Editing a minibinder against a YkgJ family protein

The target is the YkgJ family cysteine cluster protein from Myxococcales bacterium.

Target sequence: MENRWYQAGLSFSCTRCGNCCTGSPGTVFVSPPEIKKLATAVELDADAFIQVYTRTLQDGATSLRERSDGSCALYDPQKGCTVYGARPRQCQTFPFWRKVVASETAWDREARQCPGMNRGSIRPAHEIEQTSANDGTLSSARAKETRFNPPSAGRPPR

Starting binder: MSERRSRRESREFFAEFVVGIFVPDPRSLETLREFLARPDDDVEELVERLFASPRNRRRKARRLLHVLDVYELGAENPELKAYLEEIVESPER

Backbone model:
């Protein structure tokens, strides 16, 4: 049966703790429209924003840049995310990413790092499914090009 | 001989960075840090050389302020940061 383990819904309310902006190094995909929105938020034109705040990945996709400590370059320890209202899709949809809602175990693991999980209003299962289906964790460049995911392809030797 | 060319290339790299041709990598960042740490340059003169012209001073200053922030160079360059902030806050004609 394809019933989701979250059939009763899941709750989340962001506390702006910054853990998703400062945790393990990660990729935050940004599309050209998102770049334009972010650039406006920090009062740069798009070309300047690209050069200062983004990096090009091996597959040609664009990610936000990290500071030397691995944190997102748009995160400030005192103010939090400096572009909260213009966050990319990936940041807007957290914690309802496909990988996070794949199982109760994955959800619980993430909830140890995010105090906003299991708080606030309940999101219905159908909305969680819709959000996770397009959560922003797959770049548009990946949709157009051959993918290269050798380490995450699950090649654990047995 | 090659040292003289390297310093000239470092200054040209910084000028290209301010006009939007920055390729971030550890060597480029180290070169930028060393360029900004030169004690014998007047901040106003340095900025005027790097901006090359009075056009778009506010835009160029705002970009450089973001660069100083992203690469954590602002605390090491407080006079430059303050000067750039004055440019951003000044009306342009």
């Amino acid at each position: 049966m394809e019933n989701r383990w979250y059939q009763a819904g899941l709750s989340f309310s962001c506390t702006r703790c910054g853990n998703c902006c400062t945790g393990s190094p990660g990729t935050v995909f940004v599309s050209p429209p998102e770049i334009k929105k972010l650039a406006t938020a920090v009062e740069l034109d798009a070309d300047a924003f690209i050069q200062v705040y983004t990096r090009t990945l091996q597959d040609g996709a664009t990610s936000l840049r990290e500071r030397s400590d691995g944190s997102c370059a748009l995160y400030d320890p005192q103010k939090g995310c400096t572009v909260y209202g213009a966050r990319p899709r990936q940041c807007q949809t957290f914690p309802f990413w496909r990988k996070v809602v794949a199982s109760e175990t994955a959800w619980d693991r993430e909830a140890r790092q995010c105090p906003g999980m299991n708080r606030g209003s309940i999101r219905p299962a159908h909305e969680i499914e819709q959000t996770s289906a397009n959560d922003g964790t797959l770049s548009s460049a990946r949709a157009k090009e051959t993918r290269f995911n050798p380490p995450s392809a699950g090649r654990p030797p047995r | 001989m090659s040292e003289r060319r390297s310093r000239r290339e470092s200054r040209e790299f910084f000028a290209e960075f301010v006009v939007g041709i920055f390729v971030p990598d550890p060597r480029s960042l180290e070169t930028l840090r060393e360029f900004l740490a030169r004690p014998d340059d007047d901040v106003e003169e340095l900025v005027e050389r790097l901006f090359a012209s009075p056009r778009n001073r506010r835009r160029k200053a705002r970009r450089l302020l973001h660069v100083l922030d992203v690469y954590e160079l602002g605390a090491e360059n407080p006079e430059l940061k303050a000067y750039l902030e004055e440019i951003v806050e000044s009306p342009e004609r």

Every structure and binding outcome here comes from computation, and none from experiment.

1. Is the effect of R59A/R63F on affinity enhancing, neutral or detrimental? Prediction: Enhancing. Both edits lie in the binder's helix 4. A59 gives up a salt bridge to target D45, while F63 rests against target L44, A48 and V52, where arginine reached only A48. An aromatic ring probably suits this nonpolar patch better than a charged side chain, though neither edit is tested alone. This mutant becomes the baseline, the design on which further edits are made.

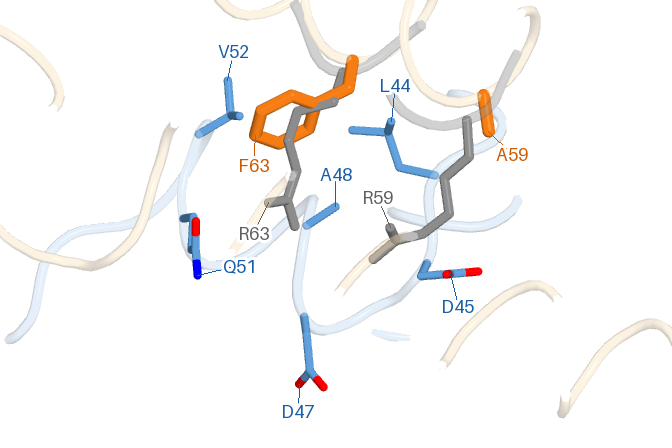
R59A/R63F near target L44, D45, A48 and V52, with old side chains in gray, new ones in orange and target residues in blue. These views use one predicted model apiece and draw its polar contacts as dashes; a bond that most other predictions lack is treated as absent in the text.

2. Can the F13M/V70P mutant out-bind the baseline? Prediction: No, it falls far short. Binder loop residue F13 has no lasting target contact, but V70 in helix 4 nestles against target V52, Y53 and A73. The mutant cannot be placed reliably on the target. Proline may distort the helix at this hydrophobic contact, although F13M could contribute. Both edits are dropped.

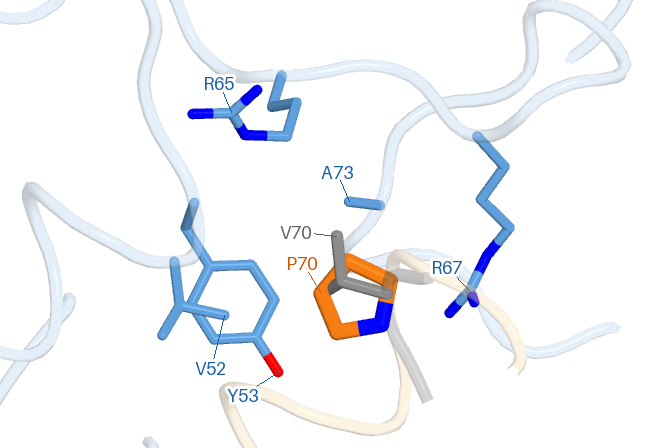
V70P overlaid on the earlier design's pose, near target V52, Y53 and A73.

3. Could you tell me whether H66R improves affinity? Prediction: No, affinity drops sharply. H66, in the binder's helix 4, fits against target V42, L44 and Y53, and hydrogen bonds to Y53 and the V42 backbone. With arginine, no dependable binding arrangement emerges. A long, charged side chain probably cannot reproduce the compact ring's fit and bonding geometry, so H66 stays.

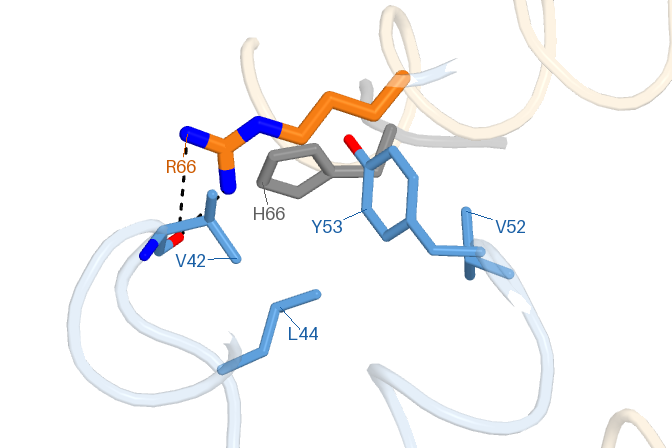
H66R beside target V42, L44, V52 and Y53.

4. How would you classify H66W/E72L: enhancing, neutral or detrimental? Prediction: Strongly detrimental. Besides replacing H66, this mutant removes the binder loop glutamate that hydrogen bonds to target S68, including its backbone. The binder's placement becomes uncertain. Tryptophan may be too bulky for the histidine site, and leucine's side chain cannot hydrogen bond, but their effects are not separated. The baseline stands.

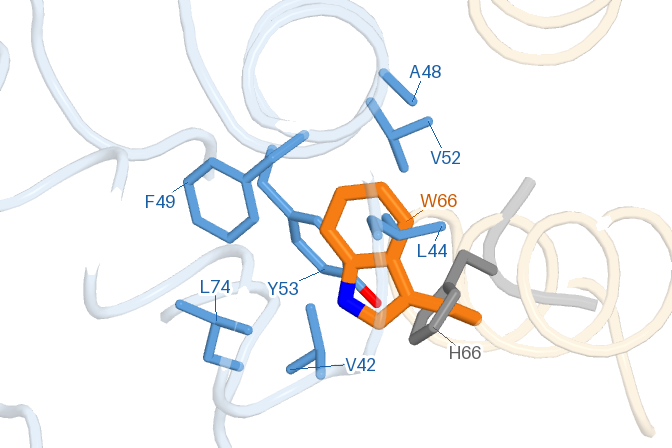
H66W overlaid on the earlier design's pose, among target V42, L44, F49 and Y53.

5. Can F14H/H66N bind more tightly than the baseline? Prediction: No, it falls short. The binder sits differently, and its loop position 14 loses contact with target D47 and A48. N66 hydrogen bonds to the backbone of target A73 in place of histidine's contacts with V42, L44 and Y53. Hydrogen bonding alone may be insufficient at position 66, though the paired edit clouds that inference. Neither edit is kept.

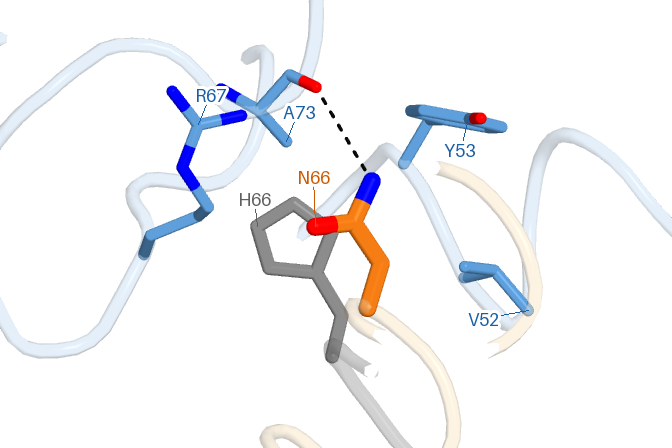
H66N near target Y53, R67 and A73, with the old binder overlaid on the new pose.

6. Does R62P improve affinity for the target? Prediction: No, affinity falls steeply. R62, in the binder's helix 4, lies against target E43 and forms a salt bridge with it. The mutant has no trustworthy bound position. Proline removes the positive charge and may also disrupt the helix, and either could explain the loss. R62 stays.

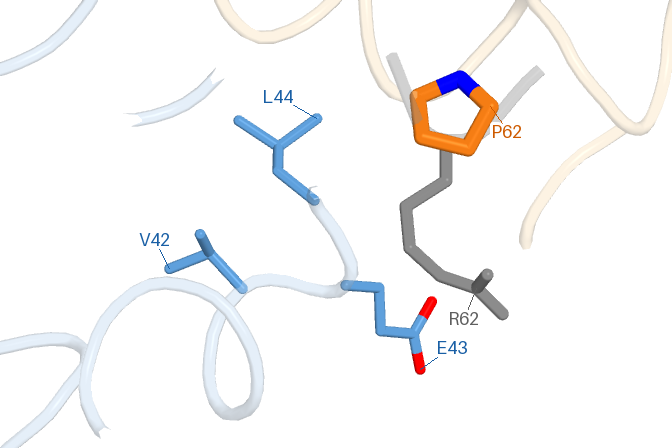
R62P beside target V42, E43 and L44.

7. Is F14L enhancing, neutral or detrimental for binding? Prediction: Neutral. Leucine loses the contacts that the binder's F14 makes with target D47 and A48, which suggests that they contribute little here. The baseline keeps F14.

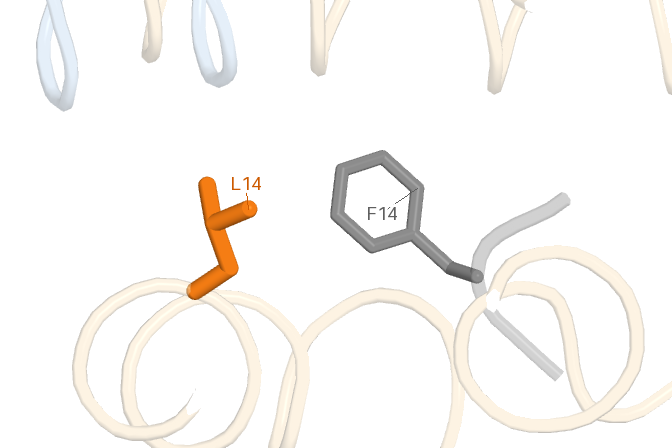
F14L with the old binder overlaid on the new pose and no target residue close enough to draw.

8. Can the D69V/E72H mutant outdo the baseline? Prediction: No, it falls well short. Binder D69, in helix 4, holds target R67 through a salt bridge and a backbone hydrogen bond, while binder E72 bonds to target S68. With both acids replaced, no convincing complex is modelled. Losing the charge pairing is a plausible cause, but either edit could be responsible. Both are discarded.

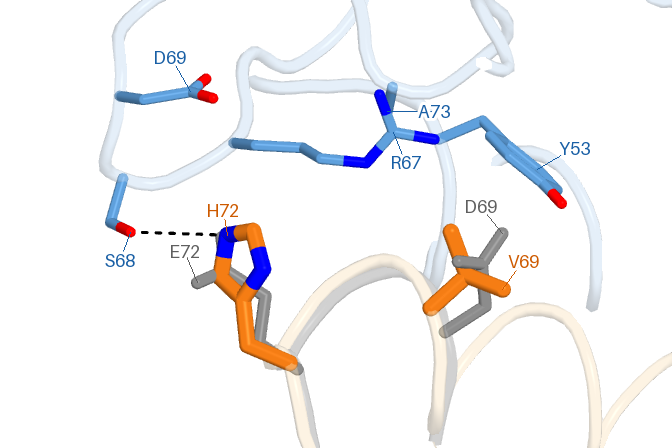
The binder edits D69V/E72H near target Y53, R67, S68 and A73.

9. Would you say that R62A improves affinity? Prediction: No, affinity drops greatly. Alanine cannot form the salt bridge to target E43, and the binder's position is again unresolved. Alanine suits helices, yet fares as poorly as proline in broad terms, so the missing arginine side chain is the likeliest shared cause. R62 is retained.

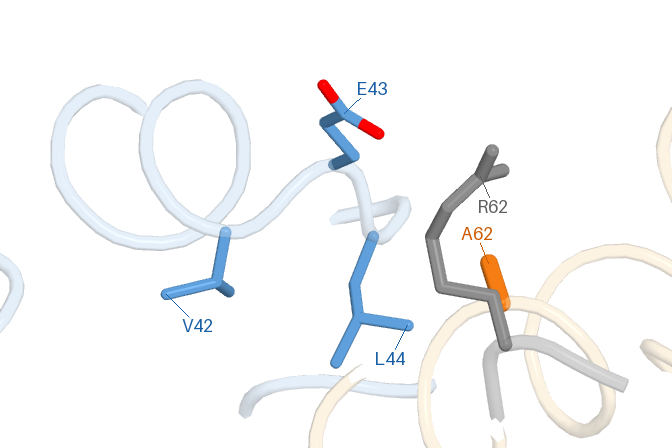
R62A beside target V42, E43 and L44.

10. Is the effect of R8E/F22L enhancing, neutral or detrimental? Prediction: Detrimental. Both positions lie in binder loops. F22 leans on target Q51 and leucine loses that contact, while position 8 has no persistent target partner before or after. The lost ring contact may matter, but so might an indirect effect of the charge reversal. The baseline is unchanged.

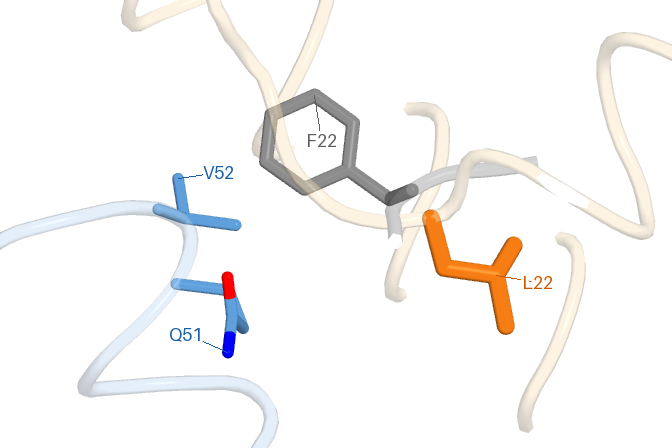
F22L near target Q51 and V52.

11. Can F63L/E72G out-bind the baseline? Prediction: No, it ties. Binder L63 keeps contact with target L44 but loses A48 and V52, and G72 gives up the hydrogen bonds to target S68. Unless the edits offset each other, a smaller hydrophobic residue seems adequate at 63 and the S68 bonds seem dispensable. That would point toward H66W and D69V as the costlier edits in mutants 4 and 8. The baseline keeps F63 and E72.

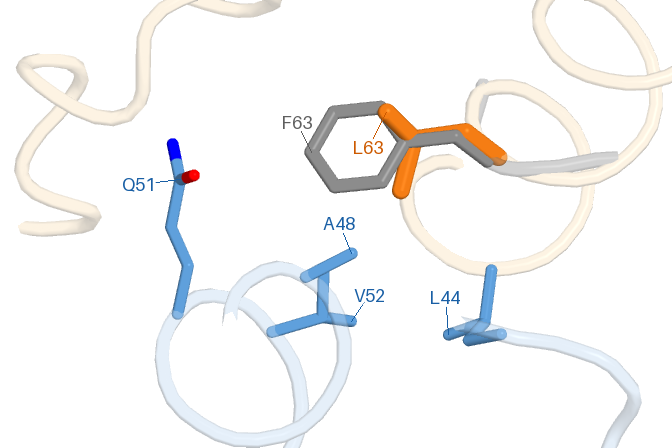
F63L beside target L44, A48, Q51 and V52.

12. Could you tell me whether F14N raises affinity? Prediction: No, affinity is steady. Like leucine, polar asparagine in this binder loop lets go of target D47 and A48 at little apparent cost, so the position does not seem to require a hydrophobic residue. The edit is not adopted.

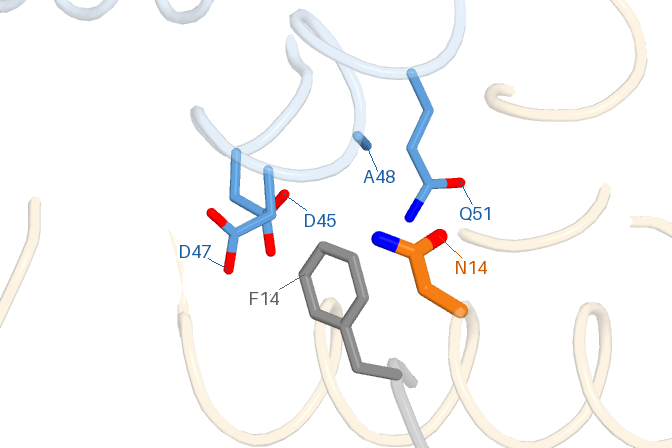
F14N near target D45, D47, A48 and Q51.

13. How would you classify F14I: enhancing, neutral or detrimental? Prediction: Neutral. Position 14 again loses target D47 and A48. The binder also shifts, bringing its I21 against target Q51 and letting its Y71 touch and hydrogen bond to target R65. These added contacts bring no net gain, and the baseline stands.

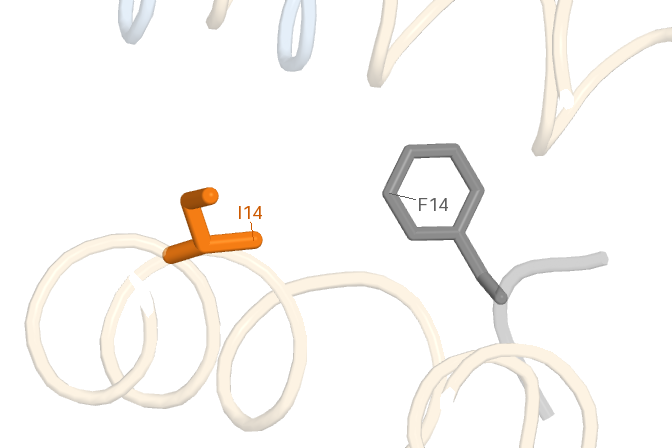
F14I with the old binder overlaid on the new pose and no target residue within drawing distance.

14. Can the Y71F mutant bind more tightly than the baseline? Prediction: Yes, by a wide margin. In the baseline, Y71 of helix 4 only grazes target Q51 and R65, whereas F71 settles against R65. Removing the hydroxyl may let the ring fit without the cost of burying a polar group. Contact with R65 is probably not the whole explanation, since tyrosine reaches it in mutant 13 without a gain. Y71F joins the baseline.

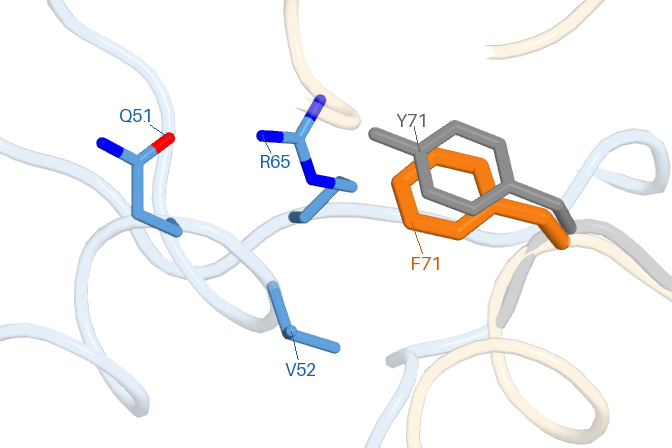
Y71F beside target Q51, V52 and R65.

15. Does P24A/I87V improve affinity? Prediction: No, affinity drops sharply. Binder loop residue P24 rests on target Q51. Alanine loses that contact, and binder F14 also parts from Q51. Position 87, in the binder's helix 5, has no stable target contact with either side chain. Proline's rigidity may hold the loop in place, though an effect of I87V on the fold cannot be excluded. Neither edit is kept.

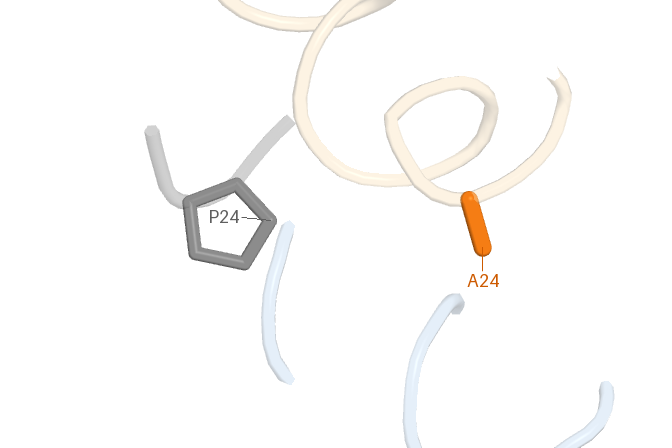
P24A with the old binder overlaid on the new pose and no target residue near enough to show.

16. Is R11L enhancing, neutral or detrimental? Prediction: Strongly detrimental. Neither residue at this binder loop position engages the target consistently, so direct contacts do not explain the result. Elsewhere, binder L29 gains contact with target Q51 as F14 loses it, hinting at a rearrangement. R11 stays.

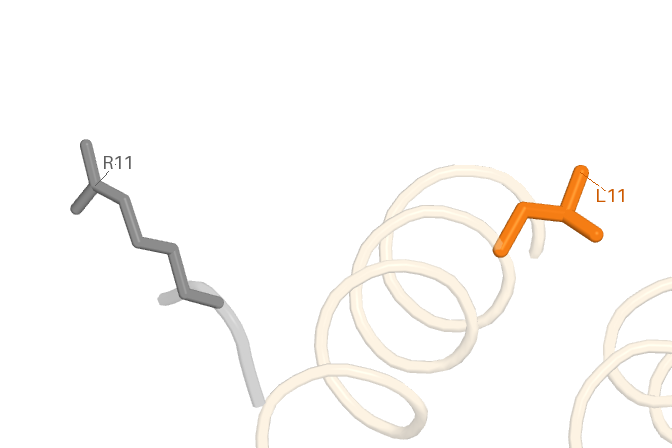
R11L with the old binder overlaid on the new pose and no target residue close enough to draw.

The best design is mutant 14, which carries R59A/R63F/Y71F and is predicted to bind far better than the starting binder, with a confidently modelled interface.

Final binder: MSERRSRRESREFFAEFVVGIFVPDPRSLETLREFLARPDDDVEELVERLFASPRNRRAKARFLLHVLDVFELGAENPELKAYLEEIVESPER

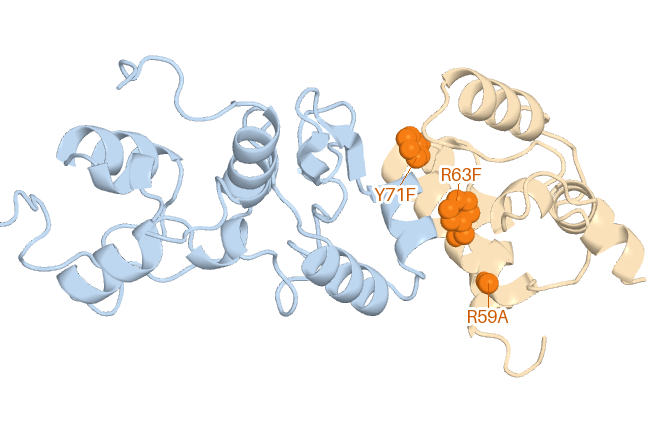
The final complex, with the target in pale blue, the binder in pale orange and the side chains changed by R59A/R63F/Y71F as orange spheres.

The predictions favor an interface carried by the binder's helix 4, with charge pairs flanking a largely nonpolar center. The pairs are binder R62 with target E43 and binder D69 with target R67. Between them, histidine is favored at 66, fitting against target V42, L44 and Y53 while making hydrogen bonds. Hydrophobic side chains suit binder positions 63 (phenylalanine, or perhaps leucine, by target L44, A48 and V52) and 70 (valine, by target V52, Y53 and A73). At 71, phenylalanine is much preferred to tyrosine against target R65. The evidence for 63, 69 and 70 comes from paired edits and is less certain.

Outside that helix, the predictions favor keeping the binder loop with F22, V23 and P24 near target Q51, along with R11 despite its lack of a direct partner. Binder position 14, and apparently 72, tolerate some substitutions, at least before Y71F. The changes to avoid are proline in helix 4, loss of either salt bridge, and replacement of H66 with a longer, bulkier or ringless side chain.